Substitutions in a minibinder against a Fructilactobacillus acetyltransferase

The target was an acetyltransferase of the isoleucine patch superfamily, from Fructilactobacillus.

Target sequence: MTSDIFKEALNGGTFDFRKPDFQPFFEVHDQKAKLLMEFNNEDDPDKQHELLEKITGRDVPDNVMVFPPLKTDFGGHIFLKSGVLINTDCLFDDFGGVYLDENVLIGPRVSLITANHDQRPAYRDLVILKPIHIHKNAWIGTGAIILPGVTIGENAIVGAGSLVTKDVPANTTVIGDPAKPMKGK

Starting binder: SLLEELMGMSPEEAQKVKKEKAKKFKDAEDSEENQEDYQDFVRTLAELMEITEAQAKQWIKRMA

In silico complex, binder last:
Amino acid sequence: MTSDIFKEALNGGTFDFRKPDFQPFFEVHDQKAKLLMEFNNEDDPDKQHELLEKITGRDVPDNVMVFPPLKTDFGGHIFLKSGVLINTDCLFDDFGGVYLDENVLIGPRVSLITANHDQRPAYRDLVILKPIHIHKNAWIGTGAIILPGVTIGENAIVGAGSLVTKDVPANTTVIGDPAKPMKGK
Amino acid sequence: SLLEELMGMSPEEAQKVKKEKAKKFKDAEDSEENQEDYQDFVRTLAELMEITEAQAKQWIKRMA
Repeated sequence: MTSDIFKEALNGGTFDFRKPDFQPFFEVHDQKAKLLMEFNNEDDPDKQHELLEKITGRDVPDNVMVFPPLKTDFGGHIFLKSGVLINTDCLFDDFGGVYLDENVLIGPRVSLITANHDQRPAYRDLVILKPIHIHKNAWIGTGAIILPGVTIGENAIVGAGSLVTKDVPANTTVIGDPAKPMKGK
Repeated sequence: SLLEELMGMSPEEAQKVKKEKAKKFKDAEDSEENQEDYQDFVRTLAELMEITEAQAKQWIKRMA
């Protein structure tokens, strides 16, 4: 049931990627890696957009802008709504699902990470997946790192260099390592 | 300055203003009197969103 592993990943949970059920993931990963190399060497915006649709596996709104280089562990679980801008040098560890709502602005060198490993040495081969949701108009500052399972609320601002370990409420600015709400508003 | 105005807004408000200006410049791109205002907008977007001026011009075309 090859299609089920991709849908199961989006639901989150703990997965053993050594099982034969996950062979299709590695095949798709290899295909996406080639497409990413092409995308990262392409300077024509229309061709970049076509490659991005192949990488994500779906139509992408015409006004979405993604500036190379882009790095992913999968690519196929990046969900982009209208007006999203993703700046250069971003890393999408996206197998667990990265959802970017309308007009989300992702600054340079942002890392969006949906996967972790079990901390216990005997179980470290297990992959724990949790989705990331970034709601409309949110702005993720340069160099921020968003950890698995985090939701960023509407109009939230994540300050440059922040490590976001917990949900950020709507209309809130967070900054720091670990990121915490700034006073005011 | 335009940059200071945009930085003082919520992201939602700033997005509305950026889109309105982008549409205005798309409709009037041939005007010499708009050329300095257009270049100021391009530089503002480039600084605000940490993109190049060329990328800002691309953004203007796609968002308008």

Every structure described here, and every gain, loss or tie, was a computational estimate rather than a measurement.

1. The Q58R/M63L variant was one to drop: it was predicted to bind far worse than its parent, the starting design. Both positions lay on binder helix 4, where Q58 had rested against target P45 and M65, and M63 against target N63 and G83. The variant could not be placed reliably on the target, so there were no new contacts to inspect. A longer, charged arginine or a shorter, branched leucine might each have spoiled the fit, but the step did not separate them.

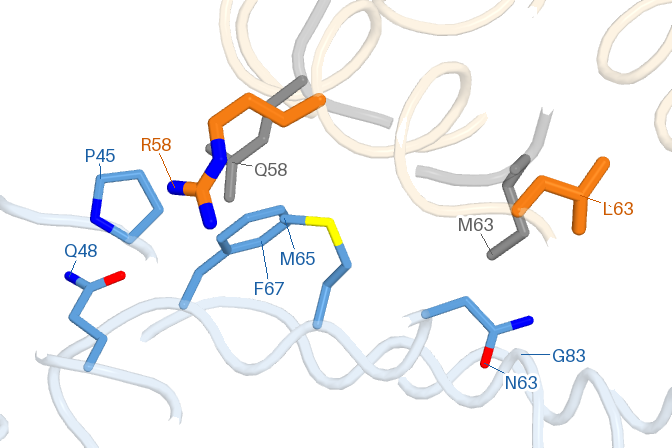
Q58R and M63L, with old side chains in gray, new ones in orange, and target P45, Q48, N63, M65, F67 and G83 in blue. Throughout, dashed lines are the polar contacts of just the one model drawn; the discussion ignores those that don't recur across predictions.

2. The G8A variant of the binder roughly kept its predicted affinity, and the parent stayed. Neither glycine nor alanine at this helix 1 position made a lasting contact with the target. Elsewhere, binder R62 gained a salt bridge with target D46 and moved its hydrogen bond from the backbone of target V64 to that of D62, with no net benefit.

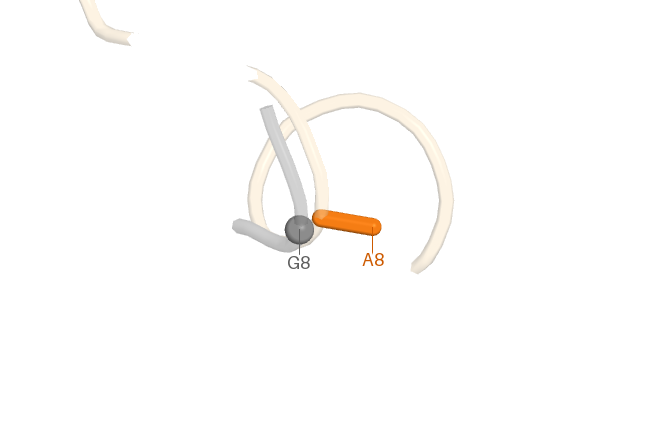
G8A on the binder, with no target residue near enough to be drawn.

3. Set against the parent, the K18L variant bound tighter in the prediction and became the new parent. Position 18, on binder helix 2, did not engage the target steadily before or after. Binder Q15 lost its hydrogen bond to target N103, while binder R62 picked up the salt bridge with target D46. That bridge had also appeared in step 2 without a gain, so the contacts did not explain the result. Leucine may have helped the binder's own helices pack.

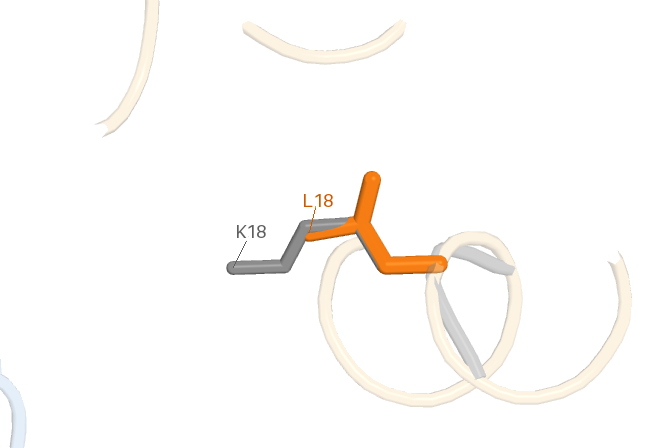
K18L on the binder, with no target residue within drawing distance.

4. Following Q58M and W59M, the target was expected to be bound far worse than by the parent, and both substitutions were discarded. These helix 4 neighbours had shared target M65, with binder Q58 also touching target P45. No dependable bound structure emerged for the variant. Methionine is hydrophobic, but it offers neither glutamine's amide nor tryptophan's broad, rigid face, and either loss could have mattered.

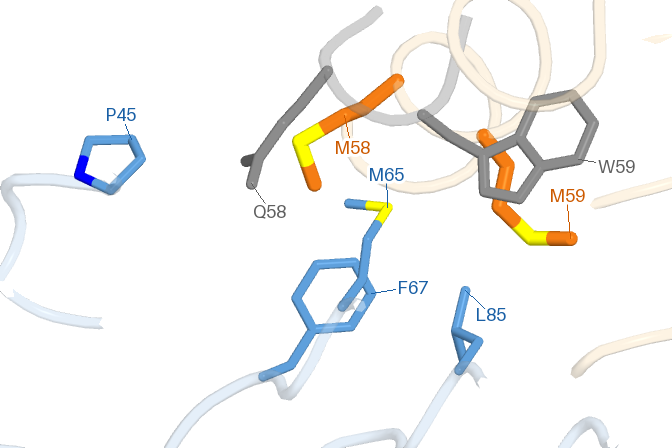
Q58M and W59M beside target P45, M65, F67 and L85.

5. Take W59Y on its own. It hurt predicted binding badly and was not kept. The binder's tryptophan had lain against target M65, whereas the tyrosine variant had no convincing placement. An aromatic ring alone was therefore not enough. The likely reading was that the larger indole covered the methionine in a way that a smaller, more polar phenol could not. This also suggested that losing W59 could have accounted for step 4.

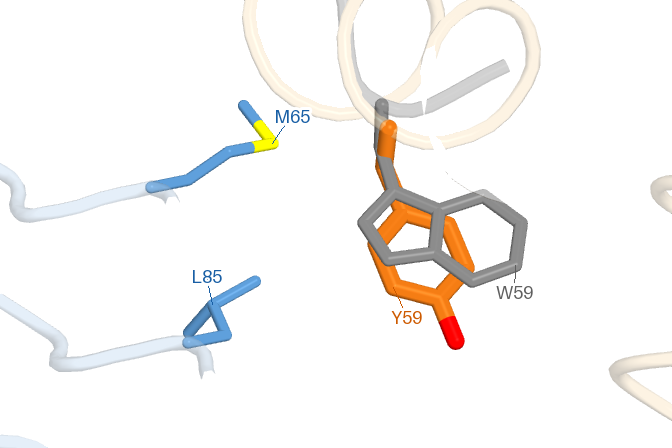
W59Y beside target M65 and L85.

6. Consider R62K, which tended to leave computed binding alone, so the parent kept its arginine. On helix 4, R62 had formed a salt bridge with target D46 and a hydrogen bond to the backbone of target V64. Lysine gave up both and bonded to the backbone of target D62 instead. Both side chains lay along target N63 and M65, which suggested that a long, positively charged residue suited the site without needing one particular polar partner.

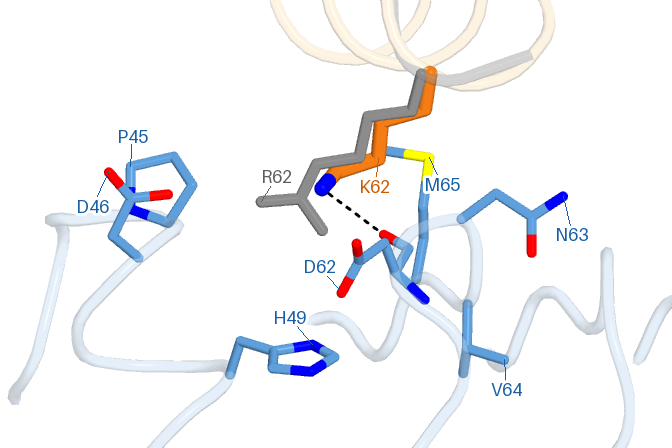
R62K among target P45, D46, H49, D62, N63, V64 and M65.

7. The A14M variant was a keeper, predicted to bind the target better, and it became the parent. Alanine on binder helix 2 had made no stable contact, but methionine reached target W139, which binder L48 also touched. A flexible, sulfur-containing chain sits well against an indole ring, so covering more of that tryptophan probably supplied the gain. Nearby, binder Q15 gained a hydrogen bond to the backbone of target N103, and binder E12 stopped touching target N137.

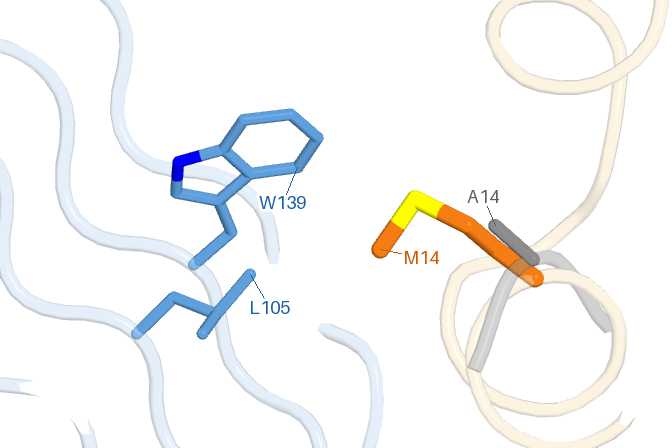
A14M beside target L105 and W139.

8. The P11I/Q55N variant of the binder lost predicted affinity and was set aside. On helix 2, P11 had nestled against target N137, N155 and I157; isoleucine kept N137 and I157 but exchanged N155 for W139. On helix 4, asparagine still met target F67, as glutamine had. Binder E12 also lost its backbone hydrogen bond to target N155, and binder Q15 its packing against target N103. With the losses clustered on helix 2, P11I looked the likelier cause, although it was not tested alone.

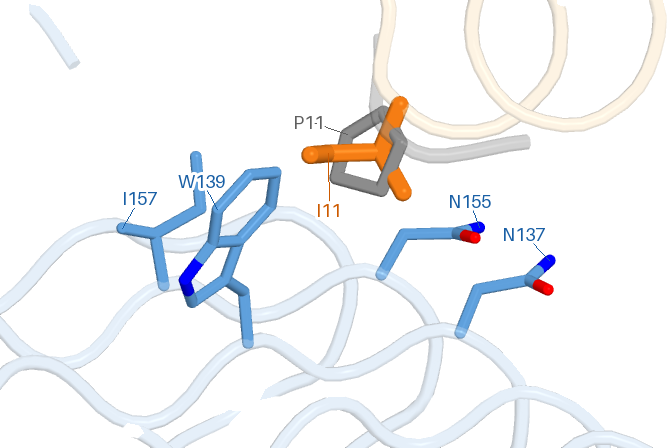
P11I beside target N137, W139, N155 and I157.

9. So, E50A/Q58W versus the parent: the variant was modelled as binding far more weakly, and the parent stood. Binder E50, in the loop between helices 3 and 4, had made a backbone hydrogen bond to target N87, touched P108 and hydrogen-bonded to T142. Binder Q58 had sat against target P45 and M65. The variant's position on the target was left uncertain. Alanine removed an acidic group and tryptophan added considerable bulk at an occupied spot, so either or both could have been responsible.

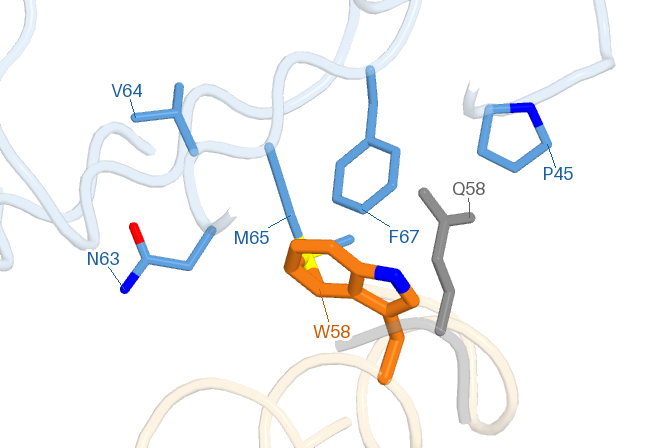
Q58W among target P45, N63, V64, M65 and F67.

10. After L48E, the target was predicted to be held far less well than by the parent, so leucine stayed. L48, on binder helix 3, had pressed against target W139, and with glutamate no trustworthy complex was found. Burying a carboxylate against a tryptophan ring means stripping away water without supplying a countercharge. This single substitution supported the idea that the W139 patch needed nonpolar partners.

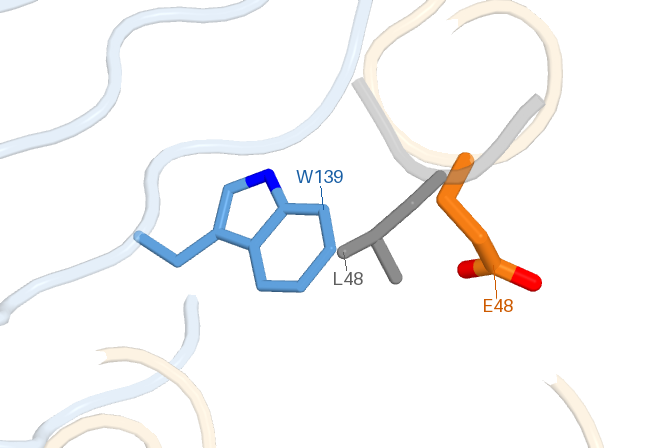
L48E beside target W139.

11. Now for E12D with E50R. The pair greatly hurt modelled binding and was rejected. On binder helix 2, aspartate kept the backbone hydrogen bond to target N155 and added packing against it. In the loop, arginine kept the backbone hydrogen bond to target N87 but lost the contacts with target P108 and T142. Binder Q15 also lost its bond to the backbone of target N103. Reversing the charge and adding length at position 50 was the more drastic chemistry and a plausible cause, but E12D could not be cleared.

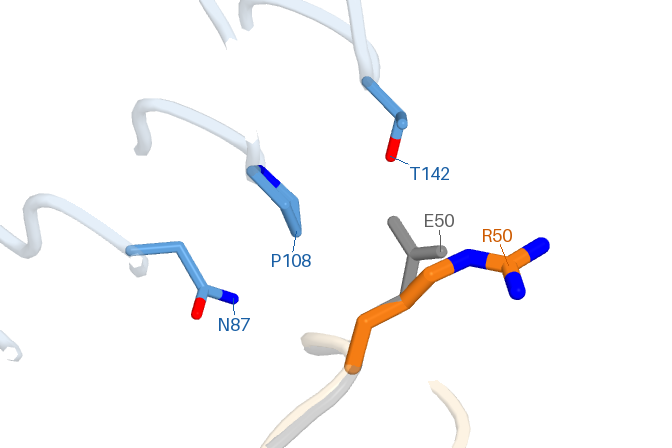
E50R beside target N87, P108 and T142.

12. Consider P11A with L48R, which sharply worsened predicted binding and went no further. Binder P11 had fitted against target N137, N155 and I157, and binder L48 against target W139; the variant had no well-defined binding mode. A charge at position 48 had now fared badly with either sign, consistent with a need for a hydrophobic residue there. Here, though, losing the proline ring may have contributed too.

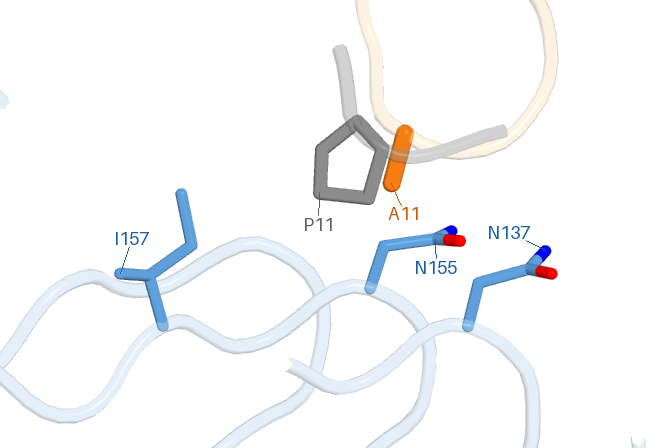
P11A beside target N137, N155 and I157.

13. The E50L/Q55W variant was a discard, computed to bind the target far worse than the parent. Binder E50 had faced target N87, P108 and T142, and binder Q55 had leaned on target F67. The new complex was too uncertain for its contacts to be read. Leucine may have suited that mostly polar site poorly, or tryptophan may have been too large beside F67, however attractive an aromatic pair looks on paper.

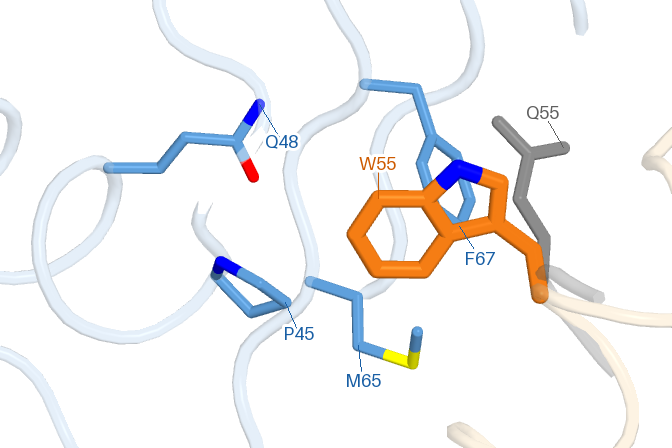
Q55W among target P45, Q48, M65 and F67.

14. The E50D variant of the binder held about the same predicted affinity, and the parent retained glutamate. The shorter aspartate preserved the backbone hydrogen bond to target N87 but no longer reached target P108 or T142. Those contacts thus appeared dispensable, and their loss alone was unlikely to explain step 11. The backbone bond and an acidic side chain may have mattered more, although every nonacidic replacement here had come with a second substitution.

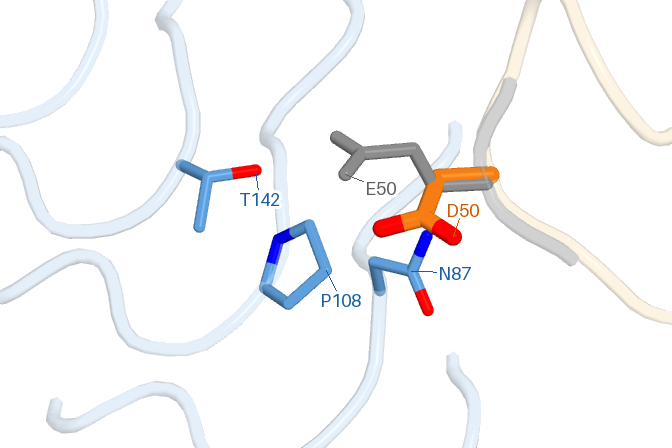
E50D beside target N87, P108 and T142.

15. Compared with the parent, the E32G/M49L variant was predicted to bind tighter, and both substitutions were carried forward. Position 32, in a binder loop, had no persistent target contact as either residue. On helix 3, L49 kept methionine's backbone hydrogen bond to target N87 and added packing against target L105, a contact M49 had made in the starting design but not in this parent. The less flexible leucine may have sat more steadily there, but an effect of glycine on the binder's loop could not be excluded.

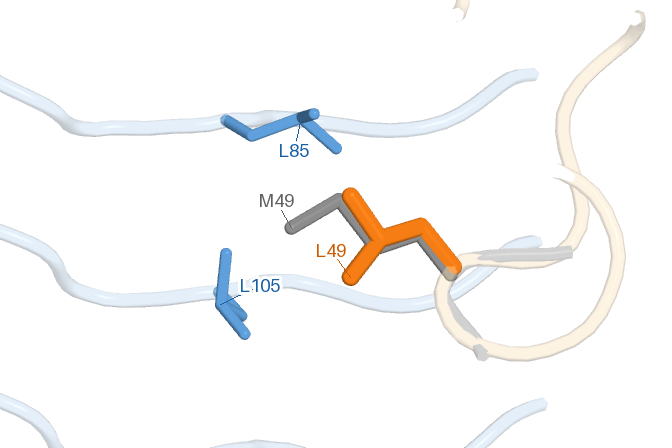
M49L beside target L85 and L105.

The best design came from step 15. It carried A14M, K18L, E32G and M49L, had a confidently modelled interface, and was predicted to bind far better than the starting design.

Final binder: SLLEELMGMSPEEMQKVLKEKAKKFKDAEDSGENQEDYQDFVRTLAELLEITEAQAKQWIKRMA

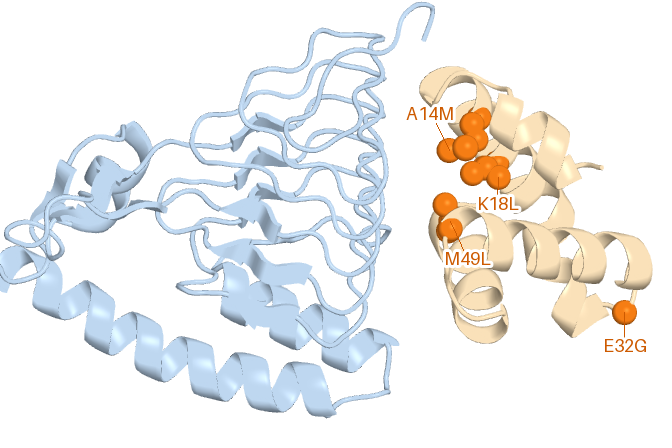
The whole final complex, with the target in pale blue, the binder in pale orange, and side chains that differ from the start as orange spheres.

For this target, the predictions favored nonpolar side chains on its hydrophobic residues: binder M14 and L48 against target W139, binder L49 against target L105, and binder W59 against target M65. Single substitutions gave the clearest support for M14, L48 and W59. Binder I51 also lay against target F67, but was never varied. Away from the contacts, leucine was preferred to lysine at binder position 18.

Around that packing, the favored design hydrogen-bonded to the target's asparagines: binder E12 to target N155, binder Q15 to target N103, and binder L49 and E50 to target N87, all through bonds involving backbone atoms. Binder position 50 accepted either acidic residue, and position 62 either arginine or lysine. Binder P11, Q55, Q58 and M63 seemed safest left alone, though they were only changed in pairs.

The predictions argued most directly against putting glutamate at binder position 48 or shrinking W59, even to tyrosine. With less certainty, they also argued against arginine at 48, a nonacidic residue at 50, and bulky replacements at 55 or 58.